Substitutions in an antibody Fv against a Hymenobacteraceae acyltransferase

The target was an acyltransferase from Hymenobacteraceae: MKIIEPATTEQFEQYYRLRYQALREPWGQPEGSERLDDDASAIHAMLMNDAGEAVGVCRLHLNTLQEGQLRLMGIRKDQQGKQLGNKLIRYLEERARALGAERMTLEARDYAVNFYRRNGYEVVEKTYLLFGSIQHYRMAKQL

The starting Fv, numbered sequentially along each chain, was: VH: QVQLQESGPGLVKPSQTLSLTCSFSGFSSPDRNAIWGWIRQPSGKGLEWLAYIFNEEFKYYNPSLKSRLTISKDTSKNQVSLKITSVTAADTAVYFCARREGRKLAYWGQGTLVTVSS VL: DIQMTQSTSSLSASVGDRVTITCRASQRINDRLAWYQQKPGKAVKLLIYYASNLQSGVPSRFSGSGSGTDYTLTISSLQQEDFATYFCQQFSDSSVTFGQGTKLEIK

Modelled complex:
Amino acid sequence: MKIIEPATTEQFEQYYRLRYQALREPWGQPEGSERLDDDASAIHAMLMNDAGEAVGVCRLHLNTLQEGQLRLMGIRKDQQGKQLGNKLIRYLEERARALGAERMTLEARDYAVNFYRRNGYEVVEKTYLLFGSIQHYRMAKQL
Amino acid sequence: QVQLQESGPGLVKPSQTLSLTCSFSGFSSPDRNAIWGWIRQPSGKGLEWLAYIFNEEFKYYNPSLKSRLTISKDTSKNQVSLKITSVTAADTAVYFCARREGRKLAYWGQGTLVTVSS
Amino acid sequence: DIQMTQSTSSLSASVGDRVTITCRASQRINDRLAWYQQKPGKAVKLLIYYASNLQSGVPSRFSGSGSGTDYTLTISSLQQEDFATYFCQQFSDSSVTFGQGTKLEIK
Repeated sequence: MKIIEPATTEQFEQYYRLRYQALREPWGQPEGSERLDDDASAIHAMLMNDAGEAVGVCRLHLNTLQEGQLRLMGIRKDQQGKQLGNKLIRYLEERARALGAERMTLEARDYAVNFYRRNGYEVVEKTYLLFGSIQHYRMAKQL
Repeated sequence: QVQLQESGPGLVKPSQTLSLTCSFSGFSSPDRNAIWGWIRQPSGKGLEWLAYIFNEEFKYYNPSLKSRLTISKDTSKNQVSLKITSVTAADTAVYFCARREGRKLAYWGQGTLVTVSS
Repeated sequence: DIQMTQSTSSLSASVGDRVTITCRASQRINDRLAWYQQKPGKAVKLLIYYASNLQSGVPSRFSGSGSGTDYTLTISSLQQEDFATYFCQQFSDSSVTFGQGTKLEIK
């Protein structure tokens, strides 16, 4: 398996399709809801299997010169439970370190909190509900 | 080999806009990991940081000057630019561009002198 | 905003001397400090980062130490090419600031 930063139209189509399927479609959200206004400022990572199919996505952006933020982690349903999200986290943490970040933060969905704990993140506070139903928690890690 | 080269007007009249360009080449580490900055030094004085840029959506300005500063980056041309509006004699300085890697200003240009005079 | 003070504006020393240049931050900066060398007409050169880490290609006679608010650059045996102005810089937060500089003159 290989991580790339999407660059071509076709790579971004795979990237966004997986983001939609993992993070929007199960909650009945329309096509296009997977795109964020600030995606142009972010570093996007896509985990590819040996067949060239996207199996995981995540993005990184800087909140400050010292703090990175992970958002929109999605793993293809048939690939969950195989520790593939760990690979995306490690990749983007190294990218954040290369940019000079000293800490990482994220907004974890309630069902993902334990996954991020296993990757060294700790809950800082309860934050917001997405789609009126998905509780989020801010989590943080020193890099 | 690594090169950073500042280019500027040399002389600018008061109240005008000062425009600077930094051209860069020869870096082994990819630009996507770099933050670019501008620093200035008035004659016989210390260094003053002006601005940093990662990309067009992530920029950070010296708060005391930010109303007059605009930083931009053109990756296709390997250039970073700075504009300072409404210049006065206090803006006379040597202007340096620099490449930040991680937390360190690892590479600096040789500087270009800009004089603000009538 | 974090102010950096280099209390000595210039000092003179002979080749072979041990030289110490100090820098004080107005608040704790947790080793987020760099040292630079500046010679007239030349690009500024990074010497030390994170208070004590030697930049690649910098001679081992340069070292950095200190913690909290008080930091020191040491040149263990001064060489002719070390005639320059030395600046400290904090990078503890987004308000990057430099010390005023210490000019080292070789007798």

All structures and binding effects described here were computed, and none were measured.

The first candidate changed heavy-chain glycine 102 to glutamate and light-chain serine 94 to phenylalanine. Predicted binding was greatly reduced. In CDR-H3, Gly102 had formed a backbone-to-backbone hydrogen bond with target Ala98, while Ser94 in CDR-L3 had only grazed target Leu65 and Gln66. The new complex could not be modelled reliably, but such a close backbone approach may leave little room for a side chain. The starting design remained the incumbent.

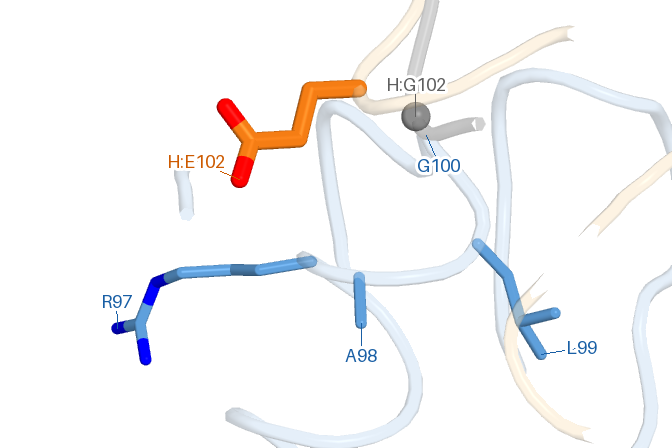
Heavy-chain glycine 102 to glutamate, with the old residue gray, the new one orange, and target Arg97 to Gly100 blue. The close-ups each come from a single predicted structure, whose polar contacts are dashed; the text counts only contacts that most of the models share.

Changing heavy-chain arginine 100 to isoleucine, light-chain arginine 32 to asparagine and light-chain aspartate 93 to serine was predicted to be very damaging. Arg100 had rested against target Leu65, Arg32 had formed a salt bridge with target Glu102, and the Asp93 backbone had hydrogen-bonded to target Gln66. No dependable pose emerged. Removing positive charge near that glutamate was one plausible cost, and the substitutions were discarded.

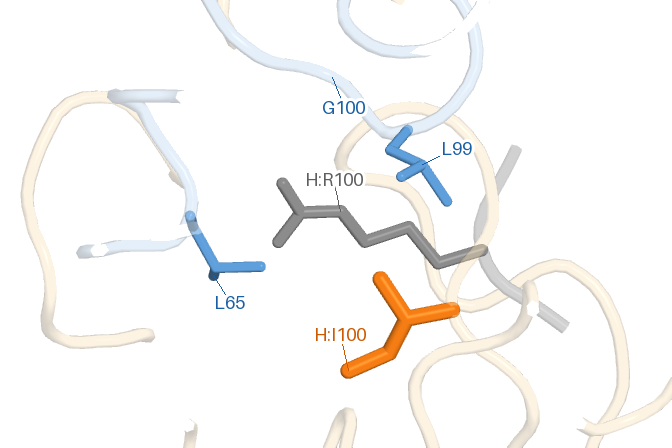
Heavy-chain arginine 100 to isoleucine, beside target Leu65, Leu99 and Gly100.

The next candidate changed heavy-chain serine 29 to tyrosine, asparagine 33 to lysine and phenylalanine 58 to leucine. It was expected to enhance affinity greatly and became the incumbent. In CDR-H1, Ser29 had lacked a stable contact, whereas the larger tyrosine reached target Ala7. Asn33 had engaged target Arg95 and Ala98, but lysine instead hydrogen-bonded to the backbone of target Ala42 and lay against Ile43. In CDR-H2, Leu58 kept the contacts with target Leu62 and Thr64 and gave up Leu65.

Elsewhere, heavy-chain Ile35 and Phe54 gained contacts with target Leu99 and Leu62, respectively, while heavy-chain Arg32 lost both its salt bridge to target Glu5 and its proximity to the like-charged target Arg95. Broader nonpolar packing may explain the gain, although no single substitution could be credited.

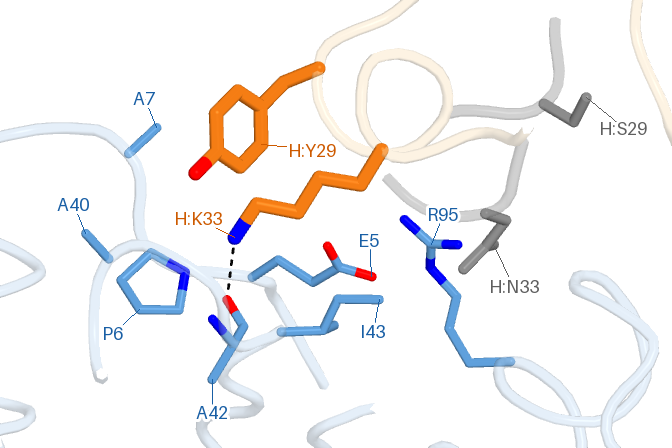
Heavy-chain asparagine 33 to lysine and serine 29 to tyrosine near target Ala7, Ala42, Ile43 and Arg95, with the old binder overlaid on the new pose.

Substituting heavy-chain tyrosine 29 to asparagine, alanine 34 to tryptophan and glycine 102 to leucine sharply reduced predicted binding, so the incumbent stood. The candidate removed the ring that touched target Ala7 and added bulk where Ala34 had brushed target Leu99 and Gly102 had bonded to target Ala98. Without a trustworthy structure, crowding was only an inference, though it fitted both replacements of Gly102.

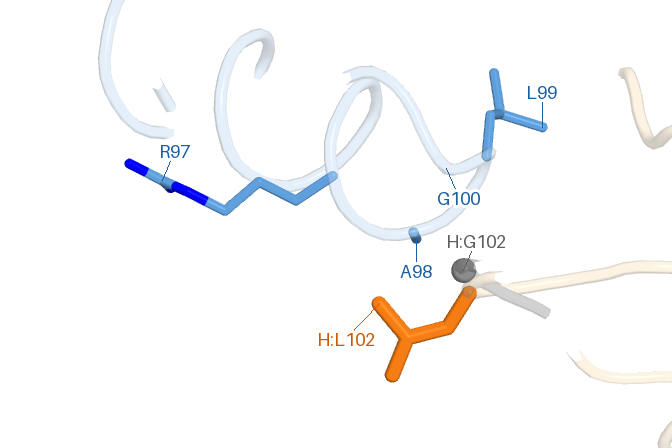
Heavy-chain glycine 102 to leucine, beside target Arg97 to Gly100.

A candidate combining heavy-chain proline 30 to isoleucine, heavy-chain isoleucine 35 to leucine and light-chain serine 92 to tyrosine was predicted to be advantageous, and all three were carried forward. Ile30 retained proline's contact with target Glu5 and its backbone hydrogen bond to target Arg95, and added packing against that arginine. Leu35 held target Leu65 but released Leu99. Neither residue at light-chain position 92 made a lasting contact.

The neighbours shifted too. Heavy-chain Tyr29 now lay against target Pro6 and hydrogen-bonded to its backbone, and heavy-chain Lys33 traded target Ile43 for a salt bridge with Glu5. A better-seated CDR-H1 may have outweighed the packing lost by heavy-chain Tyr52 on target Leu65 and by heavy-chain Phe54 on target Leu62.

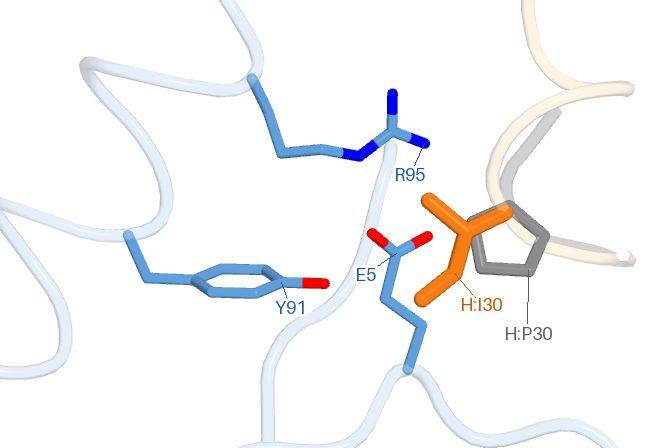
Heavy-chain proline 30 to isoleucine, with target Glu5, Tyr91 and Arg95.

Heavy-chain phenylalanine 54 to isoleucine, heavy-chain asparagine 55 to aspartate and light-chain serine 94 to threonine were together expected to reduce affinity severely and were not kept. Phe54 had covered the hydrophobic target residues Ile43 and Leu99, Asn55 had leaned on target Ser41, and Ser94 had been peripheral. The pose became uncertain. Isoleucine may have been too short to replace the ring, and aspartate may have been unwelcome near the acidic stretch around target Asp38.

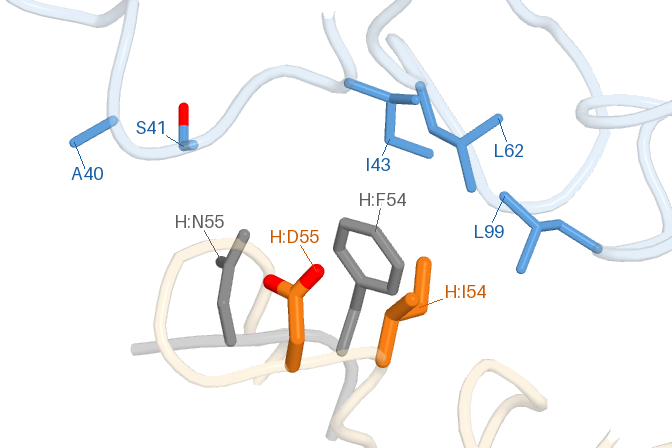
Heavy-chain phenylalanine 54 to isoleucine and asparagine 55 to aspartate, near target Ser41, Ile43, Leu62 and Leu99.

Another candidate returned heavy-chain isoleucine 30 to proline and lysine 33 to asparagine. Predicted binding fell steeply, and the incumbent was retained. Pro30 made none of isoleucine's steady contacts with target Glu5 and Arg95. Asn33 went back to target Arg95 and Ala98, giving up lysine's salt bridge to Glu5, and heavy-chain Tyr29 lost its hold on target Glu5 and Pro6. Heavy-chain Arg32 picked up bonds to target Glu5 and Arg95, apparently without compensating. The residues of this loop seemed to work as a unit, so that changing two displaced others.

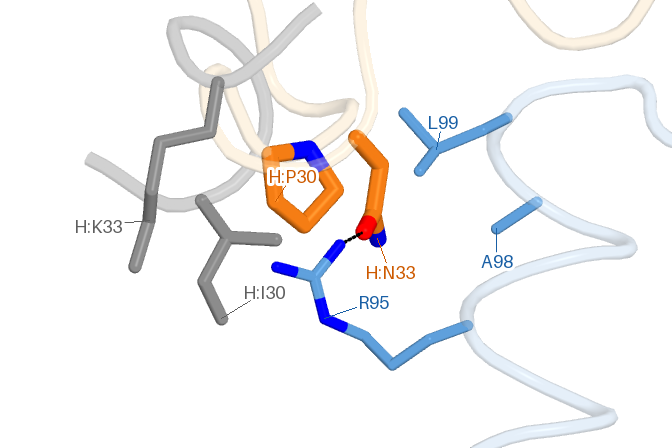
Heavy-chain lysine 33 to asparagine and isoleucine 30 to proline near target Arg95, Ala98 and Leu99, with the old binder overlaid on the new pose.

Pairing heavy-chain leucine 35 to methionine with tyrosine 60 to isoleucine was predicted to be highly damaging, and neither was adopted. Both original side chains had touched target Leu65. Reshaping two partners of one leucine might have spoiled the fit, but no reliable complex was obtained, and the old contacts did not explain so large a loss from residues that were still hydrophobic.

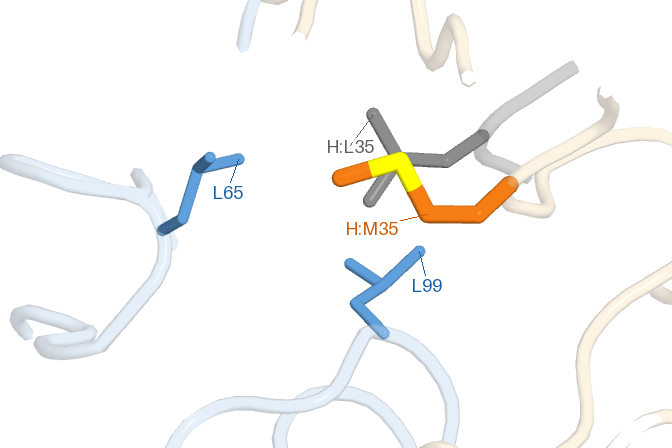
Heavy-chain leucine 35 to methionine, with target Leu65 and Leu99.

With heavy-chain phenylalanine 54 to isoleucine and tyrosine 60 to valine, predicted binding was far below the incumbent's. The substitutions removed one aromatic ring from target Ile43 and Leu99 and another from target Leu65, and the antibody could no longer be placed with confidence. Both candidates carrying Ile54 had now been rejected, suggesting that this patch preferred a broad, flat ring to a branched side chain, although that substitution was never tested alone.

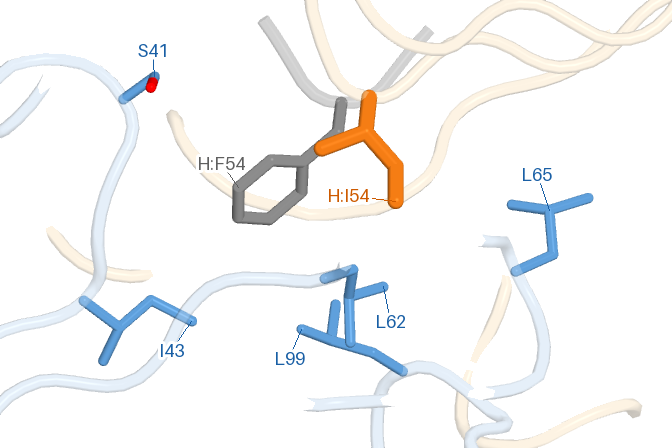
Heavy-chain phenylalanine 54 to isoleucine, among target Ile43, Leu62, Leu65 and Leu99.

Changing heavy-chain tyrosine 29 to serine and light-chain serine 94 to aspartate was expected to reduce affinity greatly, leaving the incumbent in place. Tyr29 had spanned target Glu5, Pro6 and Ala7 and bonded to the Pro6 backbone, whereas the small serine held on to none of them. Asp94 turned a marginal contact into a hydrogen bond with target Gln66. The likeliest reading was that a polar bond at the rim could not repay the loss of the tyrosine.

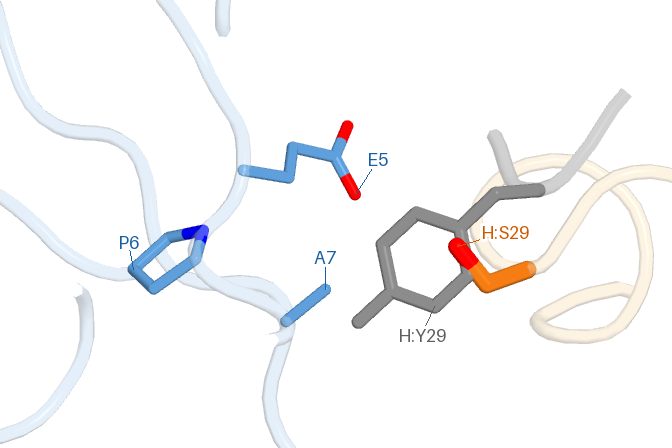
Heavy-chain tyrosine 29 to serine, beside target Glu5, Pro6 and Ala7.

The next candidate carried heavy-chain arginine 100 to tyrosine, heavy-chain arginine 103 to leucine and light-chain tyrosine 92 to leucine. It was predicted to be severely damaging and was set aside. In the incumbent, Arg100 donated a hydrogen bond to the backbone of target Leu99, and Arg103 lay over target Gly100 and formed a salt bridge with Glu102. Tyr92 had no regular partner. The new pose was unresolved, but losing two long, positive hydrogen-bond donors from CDR-H3 was a reasonable explanation.

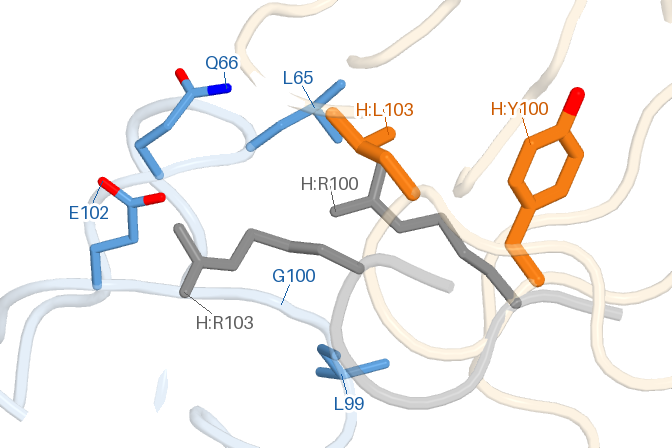
Heavy-chain arginine 103 to leucine and arginine 100 to tyrosine, near target Leu65, Leu99, Gly100 and Glu102.

Heavy-chain isoleucine 30 to tyrosine together with phenylalanine 54 to lysine strongly reduced predicted binding, and the incumbent stayed. Ile30 had fitted against target Glu5 and Arg95, where tyrosine may have been too bulky. Lysine put a charge where Phe54 had met target Ile43 and Leu99, and burying an unpaired charge is usually costly. No convincing pose was available to separate these explanations.

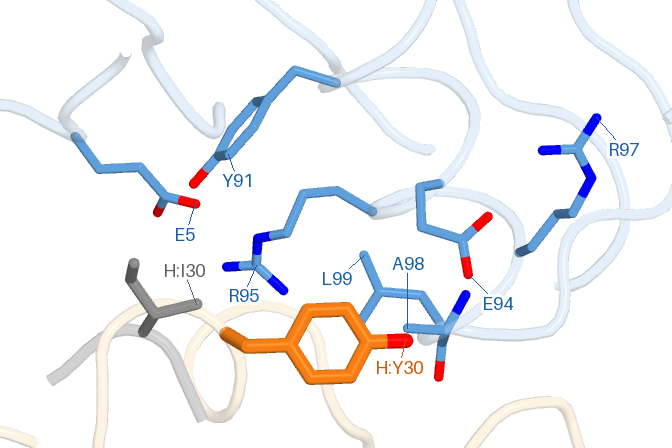
Heavy-chain isoleucine 30 to tyrosine near target Glu5, Tyr91 and Arg95, with the candidate overlaid on the earlier design's pose.

Changing heavy-chain glutamate 57 to arginine and tyrosine 60 to valine improved predicted binding, making this candidate the incumbent. Glu57 had touched only target Ser41, while the longer arginine also reached target Asp38. Replacing a negative charge with a positive one beside an aspartate plausibly helped, although the model showed packing rather than a salt bridge. Val60 preserved the contact with target Leu65, and heavy-chain Leu58 regained packing against target Thr64. Valine was thus acceptable here, which pointed further toward Ile54 as the trouble in their earlier pairing.

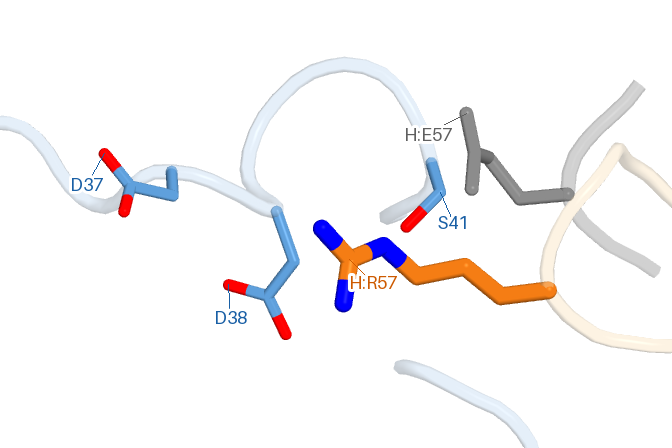
Heavy-chain glutamate 57 to arginine, with target Asp37, Asp38 and Ser41.

A candidate with heavy-chain asparagine 55 to glycine and arginine 100 to tyrosine was predicted to be very damaging and was not kept. Asn55 had hydrogen-bonded to the backbone of target Ser41, which glycine scarcely reached, and heavy-chain Arg57 also slipped off that serine. Tyr100 lost arginine's bond to the target Leu99 backbone and found no steady substitute. New interactions, including a backbone hydrogen bond from heavy-chain Glu56 to target Ser41 and a salt bridge from light-chain Arg32 to target Glu102, apparently fell short of replacing these anchors.

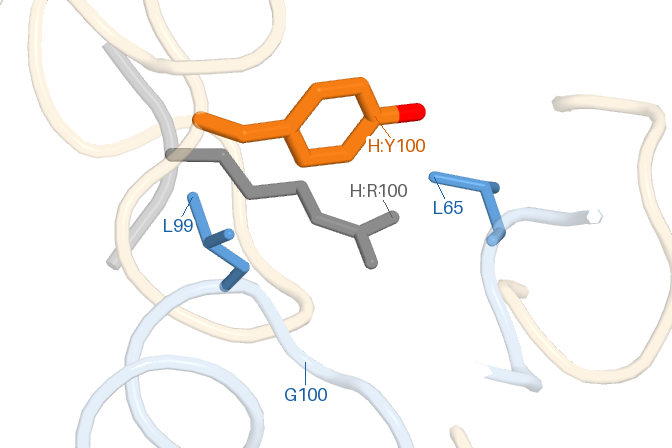
Heavy-chain arginine 100 to tyrosine, beside target Leu65, Leu99 and Gly100.

The best design carried heavy-chain Tyr29, Ile30, Lys33, Leu35, Arg57, Leu58 and Val60, plus light-chain Tyr92. Its predicted binding was greatly improved over the start, and its interface was modelled with confidence.

Its sequence was: VH: QVQLQESGPGLVKPSQTLSLTCSFSGFSYIDRKALWGWIRQPSGKGLEWLAYIFNERLKVYNPSLKSRLTISKDTSKNQVSLKITSVTAADTAVYFCARREGRKLAYWGQGTLVTVSS VL: DIQMTQSTSSLSASVGDRVTITCRASQRINDRLAWYQQKPGKAVKLLIYYASNLQSGVPSRFSGSGSGTDYTLTISSLQQEDFATYFCQQFYDSSVTFGQGTKLEIK

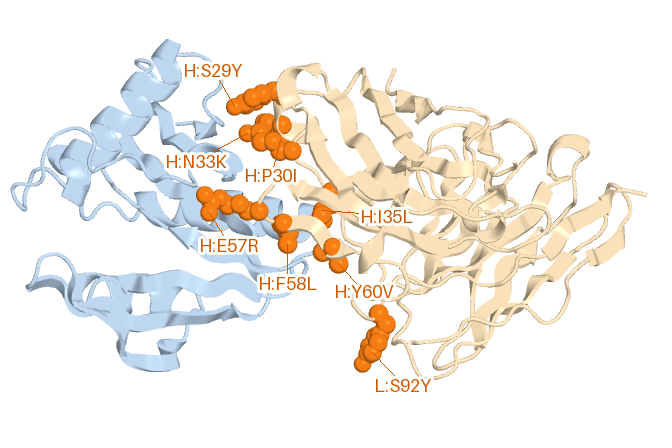
The whole final complex, with the target pale blue, the binder pale orange, and side chains that differ from the start as orange spheres.

Overall, the predictions favored an interface carried by the heavy chain, though every substitution was tested in combination, so individual preferences remained inferences. In CDR-H1, they favored a tyrosine at 29 lying along target Glu5 to Ala7, a moderately sized hydrophobic residue at 30 against target Arg95, and a lysine at 33 to pair with target Glu5. The target's hydrophobic patch of Ile43, Leu62, Leu65 and Leu99 was best served by an aromatic ring at heavy-chain position 54, with aliphatic side chains sufficient at 35, 58 and 60.

Around that patch, the predictions favored heavy-chain Asn55 and Arg100 as hydrogen-bond partners for the target backbone at Ser41 and Leu99, heavy-chain Gly102 for a close approach to target Ala98, and heavy-chain arginines at 57 and 103 facing target Asp38 and Glu102. They disfavored heavy-chain combinations that shrank Tyr29, replaced the Phe54 ring, altered Asn55, added a side chain at Gly102 or removed the CDR-H3 arginines.